Engineer: The target is a MoaD/ThiS family protein from a Bacillota bacterium, and the binder is a 72-residue minibinder.

Target: MRVRFFFFLKEAAGTDEVLIPAGSAPCLRALVQVLQDRFGERLARQIVTEDGEIRRDINILVNGRNVQFLEGADTKLDDDDTISFLSPVAGG

Starting binder: ENSAAMSRAEKRAYTPKLLRQIASSFPDFDEATKQARRNGPSAESDQVLRFIRDTFLKVLADLFRRLGQALN

Predicted structure:
């Protein structure tokens, strides 16, 4: 699957795009954990709260659809999906 | 507690980075709106587009605020 970082998230990730191996993330919650493990706390802080919940002020699109119109963190992901992360803040 | 005041040397090093971030936010906006439009017009798509616009404006406001501080 393809993961894209927009705005301030590009700086936190050090890239604008990463390819996630097939079968690595069956849902959004799992994908966020993979990204935290790969890119570390600097990125994670901009995606999740201290409690590990996805931040409410971030936009996450699965194939152009905001996950708030889907199943949130439980939204199922396919290997051909494009997931986009947009944050209005620099974090920190 | 403290809003950091940047030294003159830090301002010089930080300003080119800010300018690159400002420049890159425009193609980011274009690409994000393309993604939101891929499923055609709808009330959902309109809400996503407004959200992308609002995010973009907040990003620009923050970057220009930081740039003003760096140039002060």

What does the site look like?

Analyst: The target offers a hydrophobic surface made of F6, L61 and L86 on strands and F7, F8 and P88 in loops. The site also includes charged R4, K10 and E11, a polar loop from N63 to N66, and helical Q68 and F69. The binder meets it with two helices. All the structures and binding effects I describe are computed predictions, not laboratory measurements. Each mutant is compared with the parent, meaning the best design up to that point.

Engineer: What does V59->P do in the binder's second helix?

Analyst: It is predicted to impair binding severely. In the parent, V59 rests against target F7 and F8, whereas the mutant cannot be placed reliably on the target. Proline lacks the backbone NH needed for helical hydrogen bonding, so it probably distorts this helix. Valine stays.

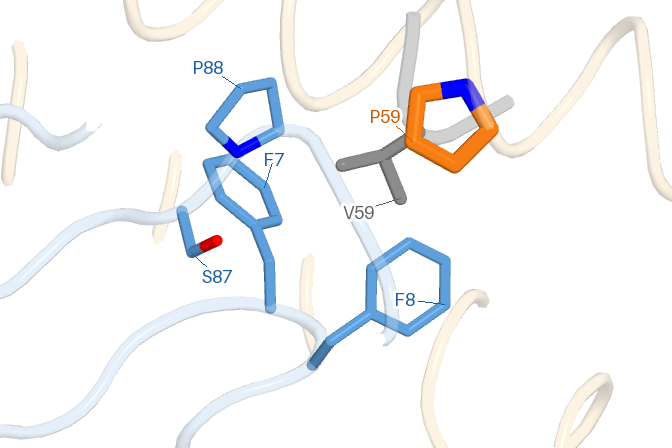
V59->P is overlaid on the parent's pose, with the old side chain gray, the new one orange, and target F7, F8, S87 and P88 blue. The close-ups each come from a single predicted structure, whose polar contacts are dashed; the text goes by what most predictions agree on, which may be fewer bonds.

Engineer: And A36->I, in the first helix?

Analyst: Predicted binding is weaker. The alanine just grazes target G64, and with isoleucine the binding arrangement becomes uncertain. Isoleucine may be too bulky this close to the target's loop, and it is not kept.

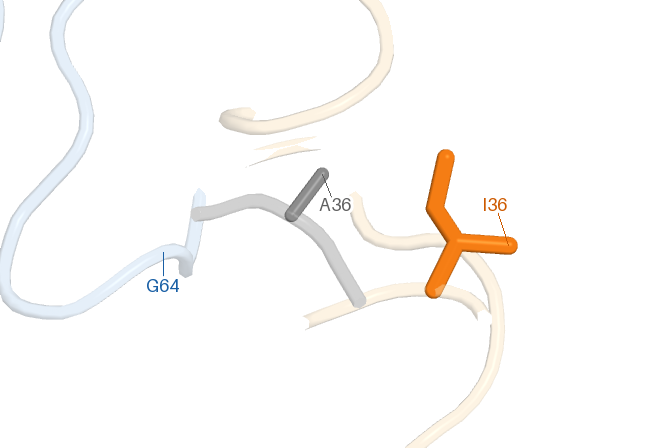
A36->I is overlaid on the parent's pose beside target G64.

Engineer: How does Q47->I fare in the second helix?

Analyst: Predicted binding is about the same. Isoleucine gives up the glutamine's hydrogen bond to target Q68 but still lies against target F69. That hydrogen bond therefore seems dispensable, though with nothing gained the parent stands.

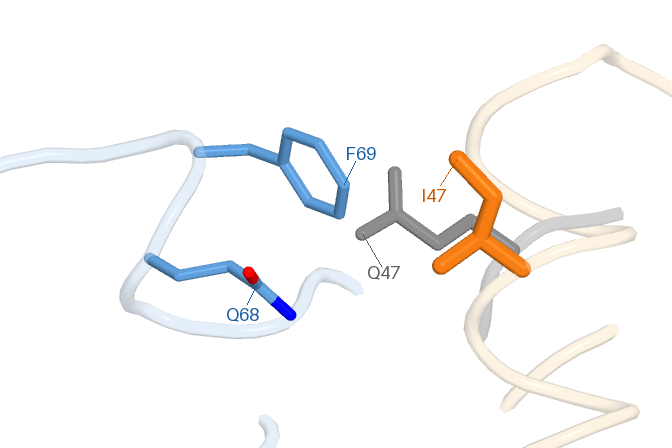
Q47->I is shown with target Q68 and F69.

Engineer: What about E31->V in the first helix?

Analyst: It leaves predicted binding essentially unchanged. Valine keeps the contact with target F6 but loses the salt bridge to target R4, and binder D28 stops packing against target K10. Exposed salt bridges often contribute little because water competes for both charges, which may apply here. E31 remains.

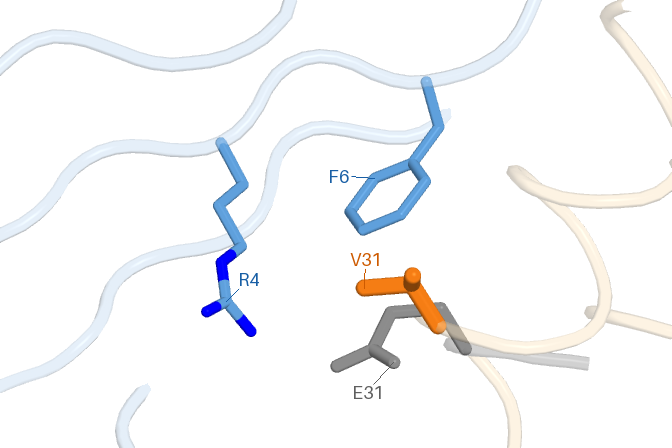
E31->V is shown with target R4 and F6.

Engineer: What happens with V48->T in the second helix?

Analyst: Predicted binding is much stronger, and this mutant becomes the parent. Valine sits against target L61, while threonine only brushes target L61, N66 and F69. Threonine has a similar shape but replaces a methyl with a hydroxyl, which may suit the border between hydrophobic and polar surface. Such light contacts do not explain the size of the gain, however.

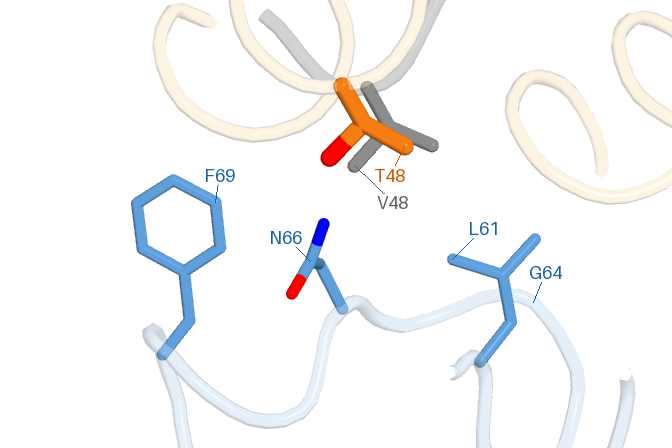
V48->T is shown among target L61, G64, N66 and F69.

Engineer: And R66->L, farther along that helix?

Analyst: It is predicted to impair binding greatly. The binder's arginine makes only glancing contact with target A90, yet the leucine mutant has no dependable placement. The arginine might matter through its charge or its effect on the binder's fold, but the contacts cannot tell us. It stays.

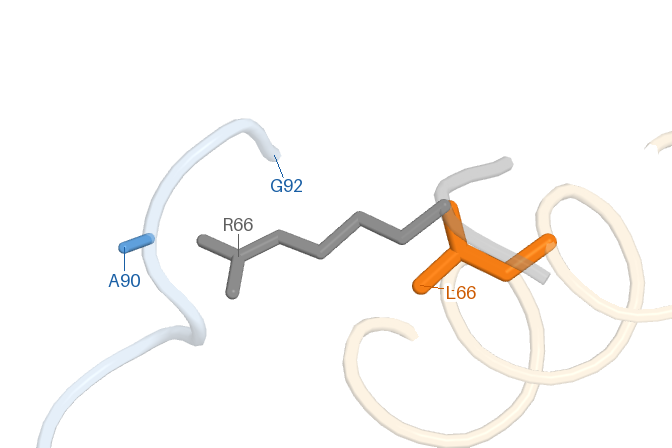
R66->L is shown near target A90 and G92.

Engineer: What does K17->N do in the first helix?

Analyst: Predicted binding hardly moves. Lysine and asparagine both skim target E11, so the positive charge appears to add little in this parent. K17 is retained.

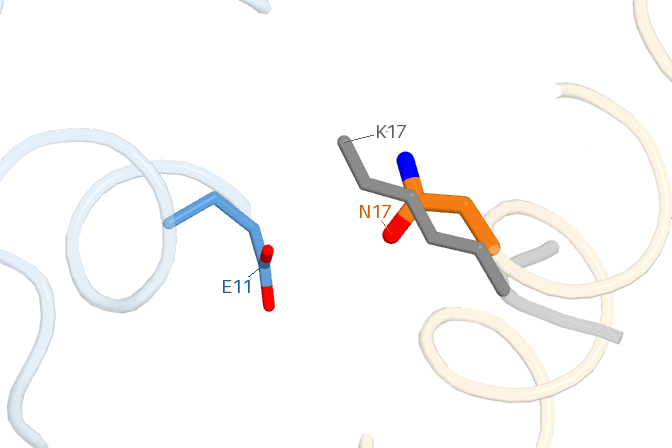
K17->N is shown beside target E11.

Engineer: How about F51->D in the second helix?

Analyst: That is predicted to improve binding. Phenylalanine leans on target N59 and Q68, both polar, whereas aspartate forms a hydrogen bond with Q68. An acceptor for the target's amide plausibly suits this spot better than a hydrophobic ring does. D51 joins T48 in the parent.

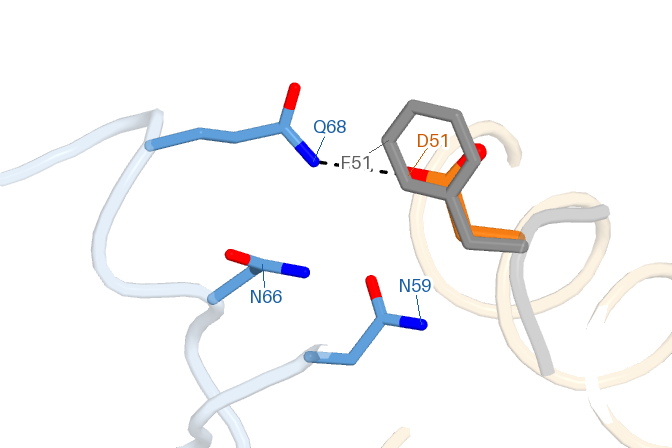
F51->D is shown with target N59, N66 and Q68.

Engineer: What comes of Q35->Y in the first helix together with K58->Y in the second?

Analyst: The pair weakens predicted binding. Binder Q35 lightly touches target R4, L61 and G64. Its replacement presses against target L61, N63, G64 and T82, and hydrogen bonds to the backbone of N63 and T82. At binder position 58, either side chain meets target P88. Added contacts evidently need not mean a better design, but they do not reveal which mutation causes the loss. Neither is kept.

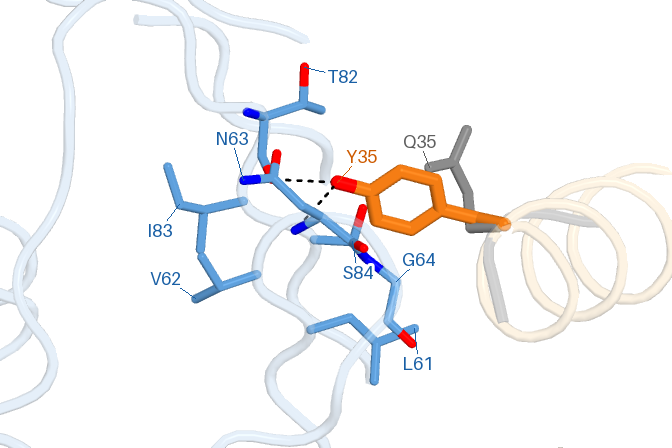
Q35->Y is shown with target residues including L61, N63, G64 and T82.

Engineer: And Q21->M in the first helix?

Analyst: Predicted binding stays level. Glutamine scarcely reaches target E11, while methionine settles against both E11 and F8 of the target. The extra hydrophobic contact brings no evident benefit, perhaps because pinning down a flexible side chain has its own cost. The parent is unchanged.

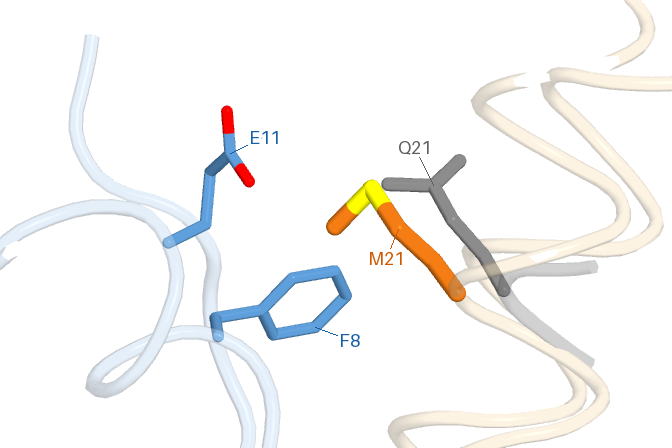
Q21->M is shown with target F8 and E11.

Engineer: What does V59->G do?

Analyst: Predicted binding is far weaker. In this parent, valine nestles against target F7, F8 and P88, while glycine merely grazes target V89. Binder K58 also loses target P88, although binder T55 picks up target S87. Removing the side chain probably leaves hydrophobic surface uncovered, and glycine may loosen the helix too. V59 stays.

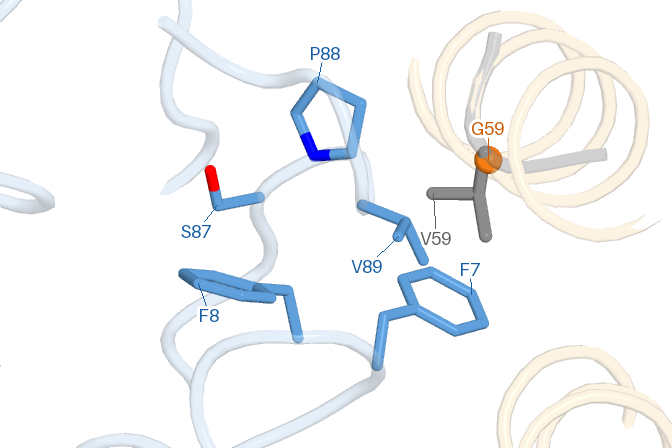
V59->G is shown with target F7, F8, S87, P88 and V89.

Engineer: How do D28->Y and A32->W fare together in the first helix?

Analyst: They are predicted to impair binding sharply. Binder D28 contacts target F6 and F7, hydrogen bonds to the F7 backbone and forms a salt bridge with target K10. Tyrosine keeps only the F6 contact. Tryptophan extends the alanine's reach from target F6 to L61 and L86 as well.

Elsewhere, binder E31 loses target F6, and binder N39 loses its hydrogen bond to the target N63 backbone. Binder D51 gains a backbone hydrogen bond with target N59, and binder I52 meets target L61. This suggests that the bulky rings shift the interface, though their separate effects are unknown. Both are dropped.

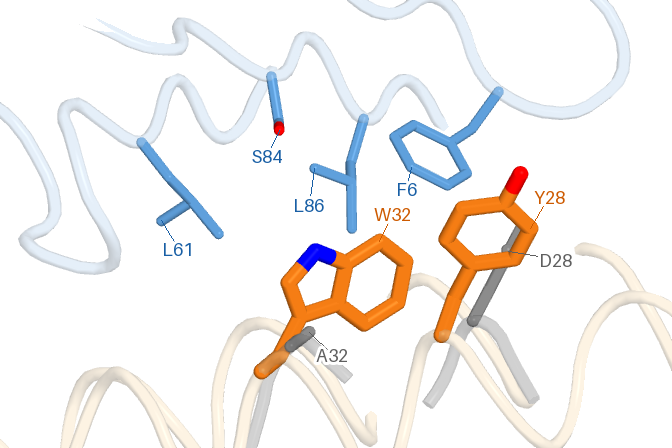
D28->Y and A32->W are shown with target F6, L61, S84 and L86, with the parent overlaid on the mutant's pose.

Engineer: What about Q21->E?

Analyst: There is no appreciable change in predicted binding. The glutamine's faint contact with target E11 gives way to two negative charges close together. They could repel, but this binder position seems peripheral enough to accept glutamate as it does methionine. Q21 remains.

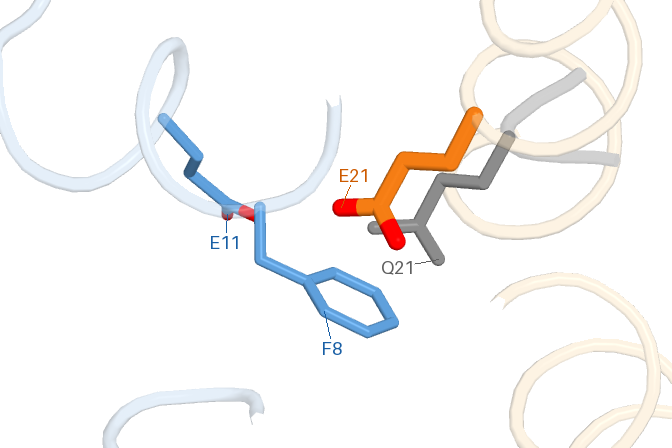
Q21->E is shown with target F8 and E11.

Engineer: And R38->K in the first helix, combined with V59->S?

Analyst: Predicted binding is weaker. Binder R38 lies along target N63 and G64, while lysine finds no lasting partner. Serine trades the valine's snug fit for slight contacts with target F7, P88 and V89, and binder T55 gains target S87. Both mutated positions lose packing, so either could be responsible, and neither mutation goes forward.

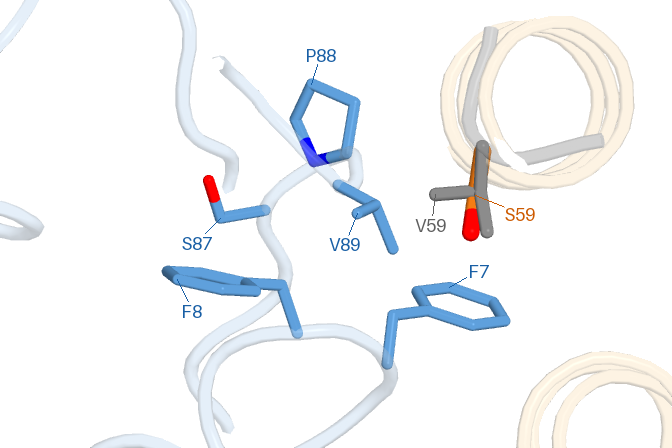
V59->S is shown with target F7, F8, S87, P88 and V89.

Engineer: What happens with V59->Y plus R66->F?

Analyst: This combination is predicted to impair binding. Tyrosine still meets target F7 and F8 but no longer P88, and phenylalanine loses the arginine's light touch on target A90. Binder T55 again gains target S87. The tyrosine may fit less well than compact valine, but its effect cannot be separated from the loss of arginine. The parent stands.

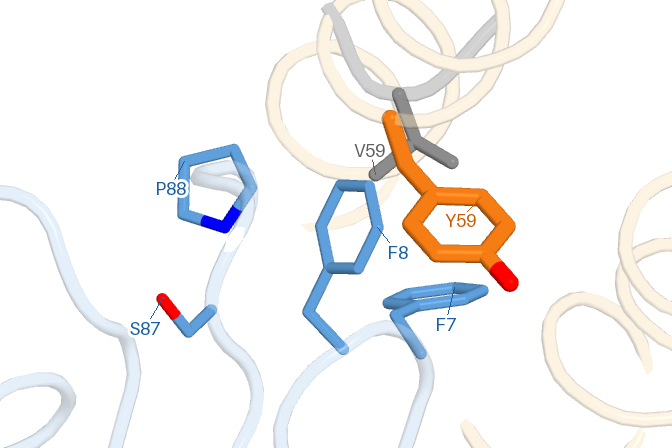
V59->Y is shown with target F7, F8, S87 and P88.

Engineer: How does A36->V fare?

Analyst: Predicted binding is stronger, so V36 is carried forward. Valine keeps the alanine's slight contact with target G64 and also brushes target L61. Meanwhile, binder S24 gains a hydrogen bond to target K10, and binder T48 settles against target N66. Given the isoleucine result, there seems to be room here for only a modest increase in size.

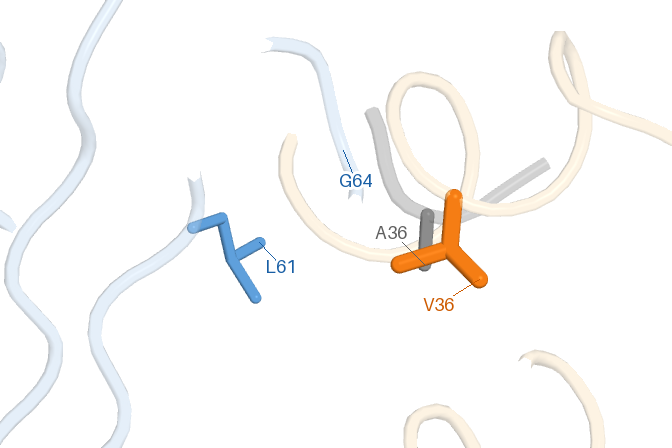
A36->V is shown with target L61 and G64.

Engineer: What about S3->V in the binder's N-terminal loop, with K34->S in the first helix?

Analyst: Together they are predicted to improve binding, and both enter the parent. Neither position holds a consistent contact with the target before or after, so the contacts offer no explanation. An effect on the binder's own conformation or charge is possible, and neither mutation can be credited alone.

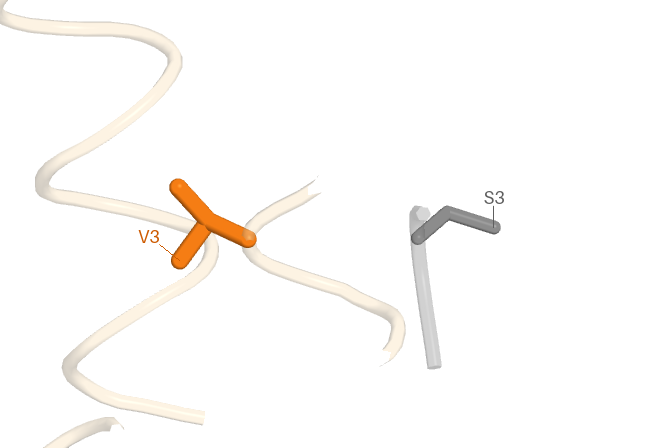
S3->V is shown with the parent overlaid on the mutant's pose and no target residue near enough to draw.

Engineer: And F56->N in the second helix?

Analyst: It weakens predicted binding. Both side chains contact target F7, but a small polar amide is probably a poorer partner for that ring than another aromatic ring is. F56 is retained.

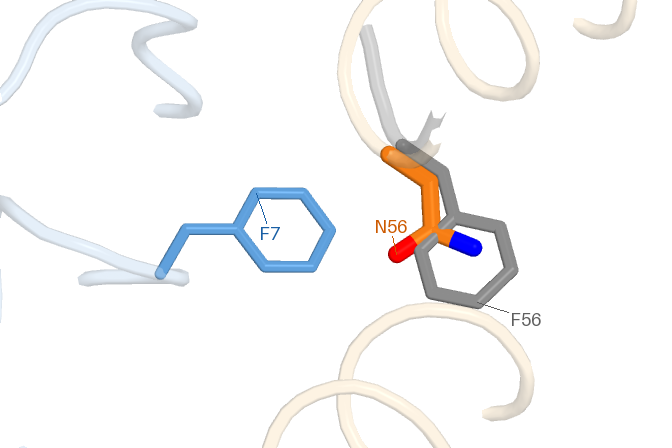
F56->N is shown beside target F7.

Engineer: What does V59->L do?

Analyst: Predicted binding is weaker. Of the valine's partners on the target, F7, F8 and P88, leucine keeps only F7. Binder K58 also loses target P88, and binder D62 loses target F8. Since leucine is hydrophobic too, shape appears to matter here, with the longer side chain perhaps holding its neighbors away from the target. Valine stays.

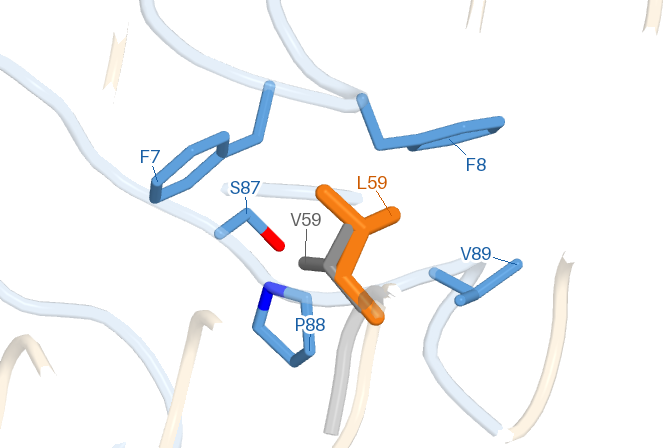
V59->L is shown with target F7, F8, S87, P88 and V89.

Engineer: Which design comes out best overall?

Analyst: The one carrying S3->V, K34->S, A36->V, V48->T and F51->D. Its predicted binding is much stronger than that of the starting binder, and its interface is modelled with confidence.

Final binder: ENVAAMSRAEKRAYTPKLLRQIASSFPDFDEATSQVRRNGPSAESDQTLRDIRDTFLKVLADLFRRLGQALN

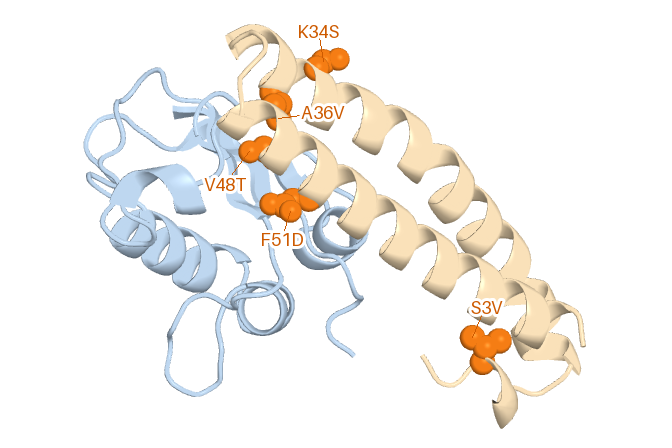
The final complex is shown with the target pale blue, the binder pale orange, and side chains that differ from the start as orange spheres.

Engineer: So what does this target want from a binder?

Analyst: The predictions favor closely fitted hydrophobic packing around target F7, F8 and P88. That means compact valine at binder position 59 and phenylalanine at 56, with binder T55, K58, D62 and L63 also touching that patch. Binder A32 and I52 cover target F6 and L86, respectively, and binder D28 links the target's F7 backbone and K10.

Toward the target's polar loop and Q68, they favor small polar side chains: threonine at binder position 48 and aspartate at 51. At position 36, valine does better than alanine, and isoleucine does worse. They also favor keeping binder R66 and taking V3 and S34 as a pair, for reasons the contacts leave open. Binder positions 17, 21, 31 and 47 tolerate the mutations tried.

The changes to avoid, on these predictions, are proline, glycine or leucine at binder position 59, asparagine at 56 and leucine at 66. Serine and tyrosine at 59 are suspect too, though each appears only alongside another mutation. Paired large aromatics at 28 and 32, or at 35 and 58, make new contacts yet weaken predicted binding.